Side-chain changes in a minibinder against a HEPN domain-containing protein

The target is a HEPN domain-containing protein, or possibly one domain of it: MAAQNIPLTYKGHPLRRKDSLIYYGSMAQKYIIMLQILSQKKDQDLDVATKVSVQLQLTDPDLKSRDRVVKKTEKDSLYAAMDVASVWLERALANP

The starting design is a minibinder of 86 residues: HKMSAEEVYEKYFKKGKKKQKKYFKKFGEENFYKEFKKNFKEAGFSKKLKEKGIKYVSDVSDEALEDFFDNLAFLIIINLLKKAHQ

This is the structural model for those sequences.
């Protein structure tokens, strides 16, 4: 019990970041969002994303990775990418 | 046991940690704290412990706590950058 991961929730779904890769949603559901920071700039010692890819993916482990991508887009900021991610995930889970 | 937002902030964000200094430099401590309170409330930390059957925060590994709060800081930074862009 003490070693359990406690995922952060954003707008009702788990959010987890490792380095440039961000997963939003759960592999236990049919769809998940993958965001990837493609470029960034320095702003007062912080890395600020300037290009972020957003992918809506199927979670089926039997699919090849290219076949899991349902749709994708690119945004100029992480906050714009997260806004799209939340809309896409909610719609996908409501209408599988 | 439930921790208040102030207790979490003091334990994990305010006390002398190197990684918090860059957030405070860019955004100011008061602004960071305001955003922290909002995002911590929305994150449902105490609810998640209850769902996993964890009775005491001390039963959570240091690694899991660090991971959770690093991701929370990440979200806070996203929201503060959004406000600064506007």
């Amino acid at each position: 019990m003490a070693a359990q991961n406690i995922p952060l929730t954003y707008k009702g779904h788990p959010l987890r970041r490792k380095d440039s890769l961000i997963y939003y949603g759960s592999m236990a559901q049919k769809y998940i969002i993958m965001l990837q920071i493609l470029s960034q700039k320095k702003d007062q010692d912080l890395d600020v994303a300037t290009k972020v890819s957003v992918q809506l993916q199927l979670t089926d482990p039997d699919l090849k990775s290219r076949d899991r991508v349902v749709k994708k887009t690119e945004k100029d900021s992480l906050y714009a990418a997260m806004d799209v991610a939340s809309v896409w995930l909610e719609r996908a889970l409501a209408n599988p | 046991h439930k921790m208040s937002a102030e207790e979490v902030y003091e334990k994990y964000f305010k006390k002398g940690k190197k990684k918090q200094k860059k957030y405070f430099k860019k955004f100011g401590e008061e602004n960071f704290y305001k955003e922290f309170k909002k995002n911590f409330k929305e994150a449902g930390f105490s609810k998640k412990l209850k769902e996993k059957g964890i009775k005491y925060v001390s039963d959570v590994s240091d690694e899991a706590l660090e991971d959770f709060f690093d991701n929370l800081a990440f979200l806070i930074i996203i929201n503060l950058l959004k406000k600064a862009h506007q």

The site has three parts. Near the target's N-terminus, Ile6, Pro7 and Leu8 form a nonpolar stretch that continues into Thr9 and Tyr10. A second surface includes target Arg17, Ile22, Leu78, Tyr79 and Asp83, and a third sets Leu46 beside the acidic Asp43 and Asp45. Binder helix 4 meets the first, helix 5 spans the first and second, and helix 2 meets the third.

All structures and binding effects here are model predictions, and experiments might show something different. Each trial alters the template, meaning the best design so far, and is compared with it.

1. Binder lysine 17 is changed to phenylalanine. The lysine lies in a loop and has no lasting contact with the target. Predicted affinity is much lower, and the variant cannot be placed reliably on the target. Interface contacts do not explain the loss.

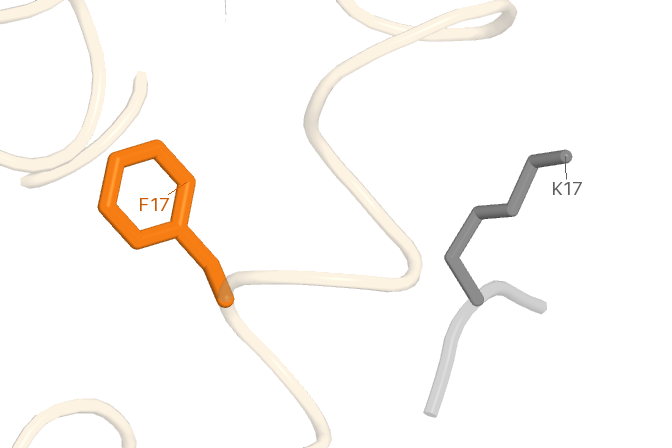
Lysine 17 to phenylalanine, overlaid on the template's pose, with the old side chain gray and the new one orange; target residues, blue in close-ups, are too distant to appear here. In every panel, a dashed line is a polar contact in that particular model; a bond that most other predictions lack is treated as absent in the text.

2. The change is valine 60 to asparagine, in a binder loop where the valine rests against target Ile6. It is predicted to destabilize the complex greatly. No clear binding arrangement emerges, perhaps because a polar amide is a poor partner for the hydrocarbon side chain of isoleucine.

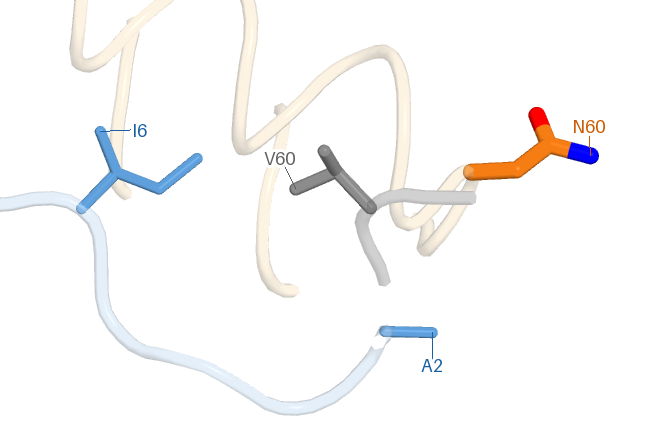
Valine 60 to asparagine, overlaid on the template's pose, with target Ala2 and Ile6.

3. In binder helix 2, phenylalanine 27, which lies against target Leu46, is changed to methionine. Predicted affinity is lower, and the binder's placement becomes uncertain. Both residues are nonpolar, so the ring's shape or rigidity may be what counts, either against the target or within the binder.

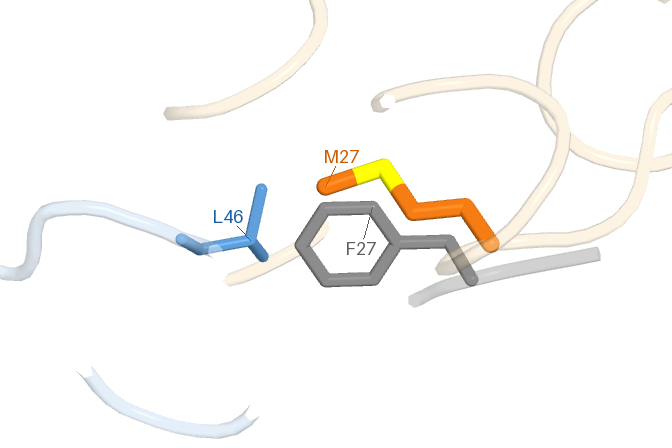
Phenylalanine 27 to methionine, beside target Leu46.

4. Phenylalanine 74 to glycine alters a residue of binder helix 5 that touches target Arg17, Ile22 and Leu78. The result is far lower predicted affinity, with no dependable model of the complex. Glycine removes the whole contact surface of the ring and also tends to loosen helices, and either effect could contribute.

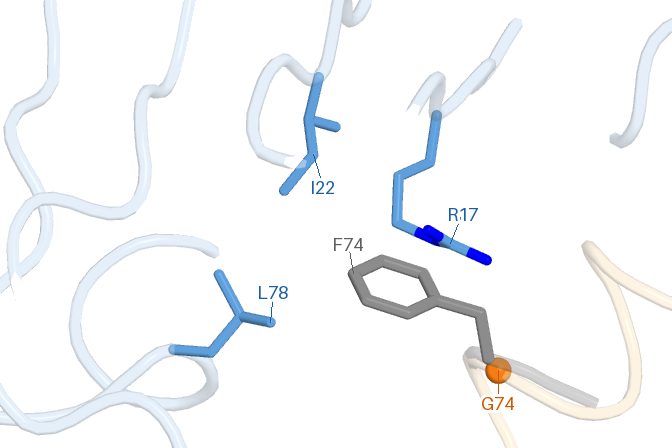
Phenylalanine 74 to glycine, overlaid on the template's pose, with target Arg17, Ile22 and Leu78.

5. Aspartate 59, a binder loop residue that only grazes target Ala2, is changed to leucine. The complex is predicted to be much less stable, and its geometry is unresolved. So faint a contact hardly accounts for this; the aspartate may instead help to shape the loop.

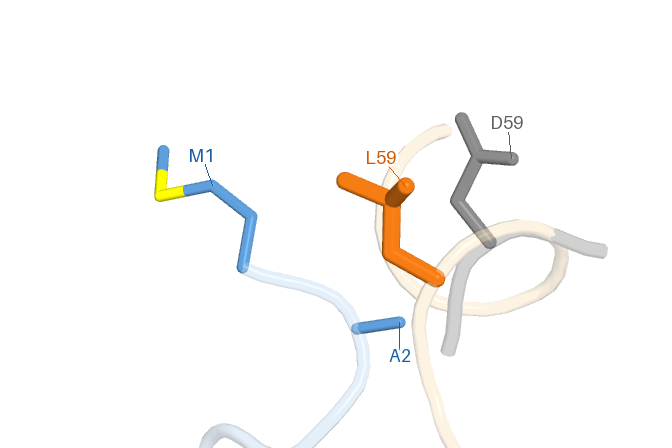
Aspartate 59 to leucine, overlaid on the template's pose, with target Met1 and Ala2.

6. Two binder changes come together: lysine 52 to tryptophan and leucine 75 to valine. Lys52, in helix 4, hydrogen-bonds to the backbone of target Asn5 and touches Ile6, while Leu75, in helix 5, sits against target Leu8 and Tyr10. Predicted affinity falls sharply, and no reliable complex is found. Tryptophan may be too bulky or valine too short, but the trial cannot separate the two.

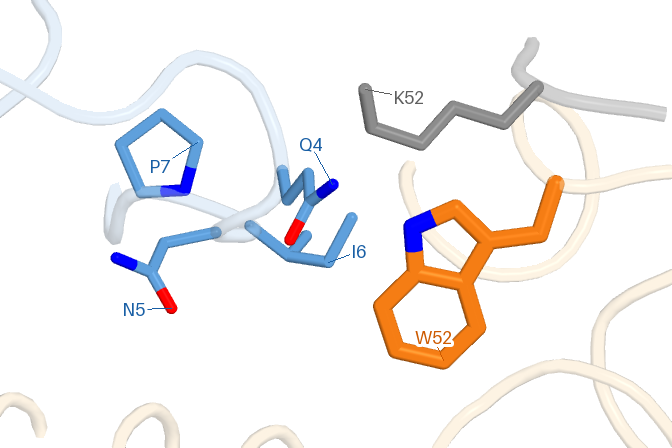
Lysine 52 to tryptophan, with target Gln4, Asn5, Ile6 and Pro7.

7. Phenylalanine 68 is changed to isoleucine in binder helix 5, where the ring spans target Ile6, Pro7 and Leu8. Strong destabilization is predicted, leaving the binder without a well-defined position. Isoleucine is hydrophobic too, but its smaller, branched side chain probably cannot cover this stretch as a flat ring does.

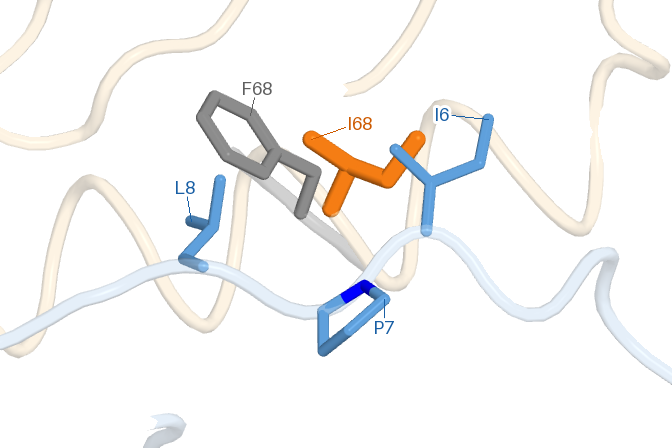
Phenylalanine 68 to isoleucine, with target Ile6, Pro7 and Leu8.

8. Binder leucine 75, the neighbor of target Leu8 and Tyr10, is changed to glutamate. This variant has much lower predicted affinity and no trustworthy placement. A likely reason is the cost of taking a carboxylate out of water and setting it against largely nonpolar side chains. The starting design is still the template.

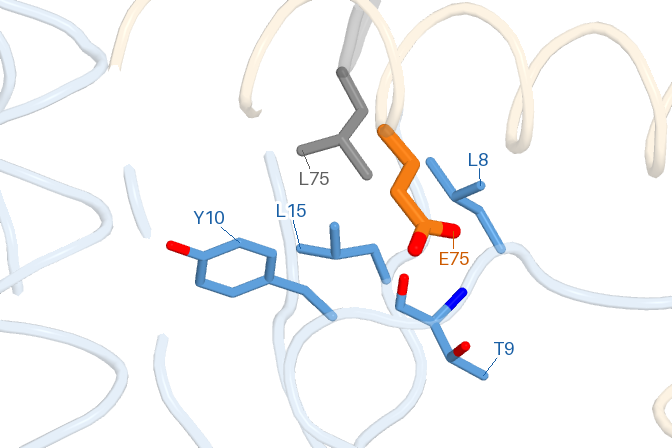
Leucine 75 to glutamate, with target Leu8, Thr9, Tyr10 and Leu15.

9. In binder helix 4, lysine 48 is changed to serine. The lysine runs along target Ile6, Pro7, Leu8 and Thr9 and hydrogen-bonds to Thr9. Predicted affinity is higher, and the variant becomes the template. Ser48 touches target Pro7 and hydrogen-bonds to its backbone, while binder Ala43 gains a backbone-to-backbone hydrogen bond with target Thr9. Binder Asn71 leaves target Leu8 and shifts its hydrogen bond from the backbone of Arg17 to the side chain. The shorter residue may let the two main chains approach more closely.

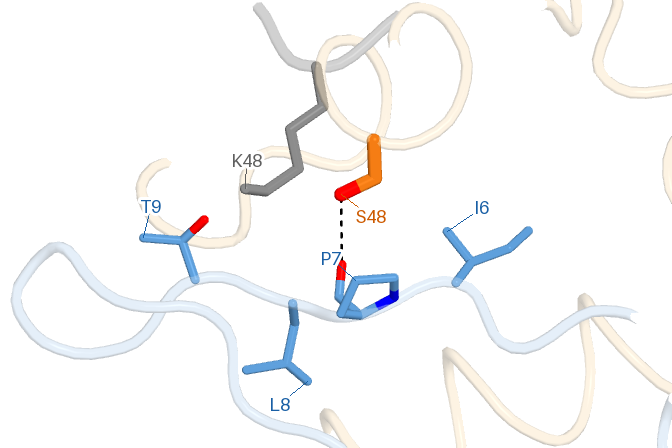
Lysine 48 to serine, with target Ile6, Pro7, Leu8 and Thr9.

10. Binder lysine 52 is changed to methionine. In the template, the lysine touches target Asn5 and Ile6 and hydrogen-bonds to the Asn5 backbone. The change is predicted to stabilize the complex and is carried forward. Met52 keeps only the Ile6 contact; elsewhere, binder Asn79 gains a hydrogen bond to target Tyr10 and binder Val60 parts from Ile6. A flexible, uncharged chain plausibly suits Ile6 well enough to offset the lost bond, without the bulk of the tryptophan in trial 6.

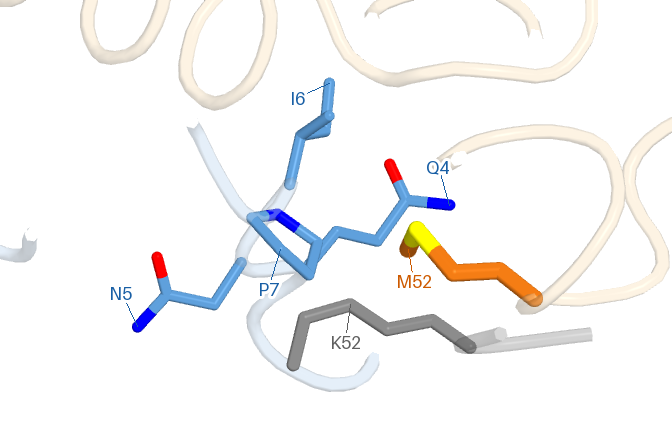
Lysine 52 to methionine, with target Gln4, Asn5, Ile6 and Pro7.

11. Glycine 16 to leucine adds a side chain in binder helix 1, at a position with no persistent target contact. Predicted affinity is lower. Leu16 does not engage the target either. Binder Val60 regains target Ile6, but binder Phe27 leaves target Leu46, and binder Asn71 and Asn79 lose their hydrogen bonds to target Arg17 and Tyr10. The added bulk may act indirectly by shifting the binder's helices.

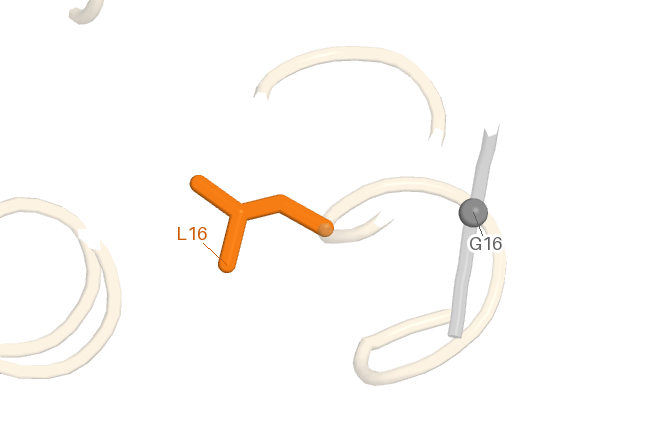
Glycine 16 to leucine, with the template overlaid on the new pose and no target residue near enough to draw.

12. This trial pairs alanine 43 to leucine with lysine 82 to arginine. Ala43, in binder helix 3, makes the backbone bond to target Thr9. Lys82, in binder helix 5, touches target Tyr79, forms a salt bridge with Asp83 and lies near the like charge of Lys11. Together the changes are predicted to destabilize the complex severely, and its arrangement is uncertain. Since arginine keeps the charge, crowding by leucine is a plausible cause, though neither change is tested alone.

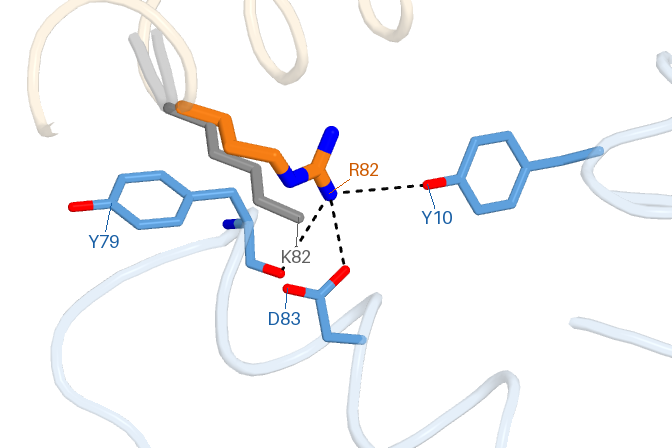
Lysine 82 to arginine, with target Tyr10, Tyr79 and Asp83.

13. Asparagine 39 of binder helix 3, in marginal contact with target Tyr10, is changed to isoleucine. Higher predicted affinity makes this the new template. Ile39 has no consistent target contact, although binder Val60 returns to target Ile6. The contacts explain little, and the benefit may come from packing within the binder.

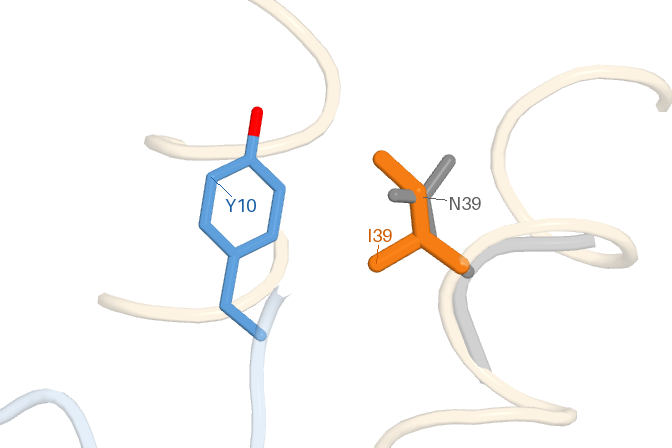
Asparagine 39 to isoleucine, near target Tyr10.

14. Alanine 43 to histidine is combined with serine 61 to tyrosine. Binder Ala43 bonds to the backbone of target Thr9, and Ser61, in a binder loop, hydrogen-bonds with target Gln4. Predicted affinity is far lower, with no convincing bound structure. Both changes put rings where small residues approach the target closely, so either might obstruct the fit.

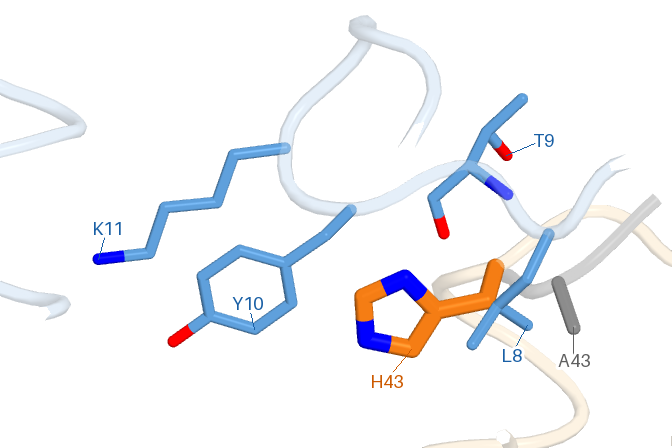
Alanine 43 to histidine, with target Leu8, Thr9, Tyr10 and Lys11.

15. Glutamate 42 to aspartate shortens a side chain of binder helix 3 that just brushes target Thr9. Predicted affinity is essentially unchanged, and the template keeps glutamate. Asp42 has the same charge and the same faint contact, which probably explains the indifference.

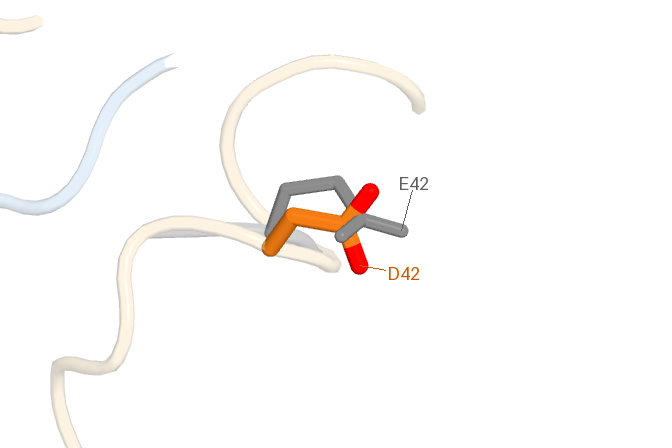
Glutamate 42 to aspartate, with no target residue close enough to show.

16. Lysine 17 to phenylalanine is paired with leucine 81 to glutamate. Binder Lys17 has no regular target contact, whereas Leu81, in helix 5, touches target Val48 and Tyr79. The pair is predicted to stabilize the complex, and both changes are kept. Phe17 still does not engage the target, and Glu81 retains only Tyr79. Binder Phe27 and Leu72 lose their respective contacts with target Leu46 and Leu8, and binder Lys82 is no longer near target Lys11. Reduced charge repulsion may help, but neither change can be given the credit. The contrast with trial 1 suggests that the effect of Phe17 depends on the rest of the sequence.

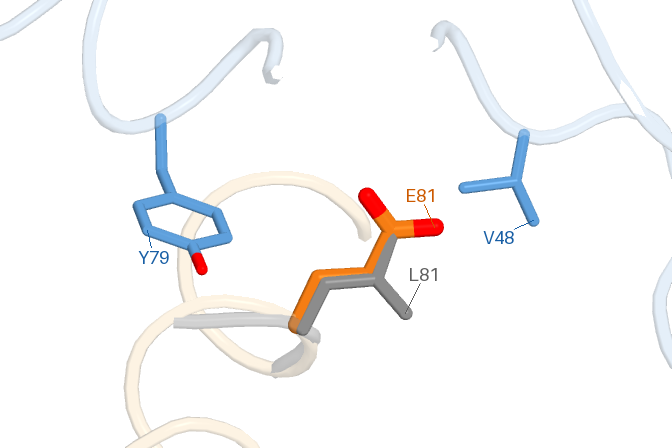
Leucine 81 to glutamate, with target Val48 and Tyr79.

17. Leucine 49, which meets target Ile6 from binder helix 4, is changed to phenylalanine. A large drop in predicted affinity follows, and the template keeps leucine. The variant has no well-defined binding position. Several binder side chains already surround Ile6, probably leaving too little room for another ring.

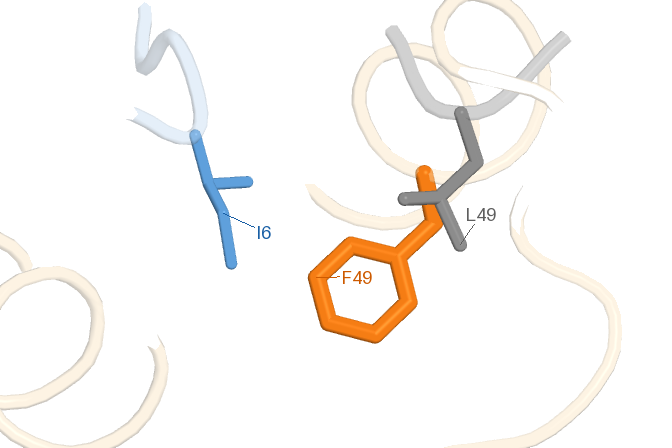
Leucine 49 to phenylalanine, beside target Ile6.

The best design overall is the one from trial 16: HKMSAEEVYEKYFKKGFKKQKKYFKKFGEENFYKEFKKIFKEAGFSKSLKEMGIKYVSDVSDEALEDFFDNLAFLIIINLEKKAHQ

It carries lysine 17 to phenylalanine, asparagine 39 to isoleucine, lysine 48 to serine, lysine 52 to methionine and leucine 81 to glutamate. Its predicted affinity is much higher than that of the starting design, and its interface is modelled with confidence.

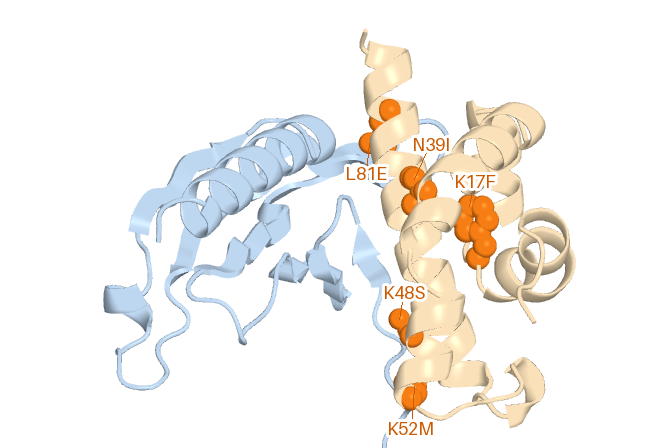
The whole final complex, with the target pale blue, the binder pale orange and the side chains that differ from the start as orange spheres.

The predictions favor a closely fitted nonpolar surface around target Ile6, Pro7 and Leu8. Binder Phe45, Leu49, Met52, Val60 and Ala64 gather at Ile6, the ring of Phe68 spans all three residues, and Leu75 extends the surface to target Tyr10 and Leu15. Alongside it, the favored design uses small residues that allow hydrogen bonds involving the backbone: binder Ser48 with target Pro7, Ala43 with Thr9, and Ser61 with Gln4. Of these, only Ser48 is supported by a change made alone.

On the second surface, the predictions favor keeping the ring of binder Phe74 against target Arg17, Ile22 and Leu78. Binder Ile78, Glu81, Lys82 and His85 surround target Tyr79, while binder Asn71 and Asn79 hydrogen-bond to target Arg17 and Tyr10. On the third surface, binder Tyr23 and nearby lysines cover target Leu46. The modelled salt bridges, none tested in isolation, join binder Asp70, Lys82, Lys22 and Lys26 to target Arg17, Asp83, Asp45 and Asp43, respectively.

The predictions disfavor polar or charged replacements at binder positions 60 and 75, loss of the rings at 68 and 74 and, less strongly, at 27, and added bulk at 49 and possibly at 43 or 61. Positions with little or no target contact, such as 16, 17, 39 and 59, also shift predicted affinity, so they should not be assumed free to vary.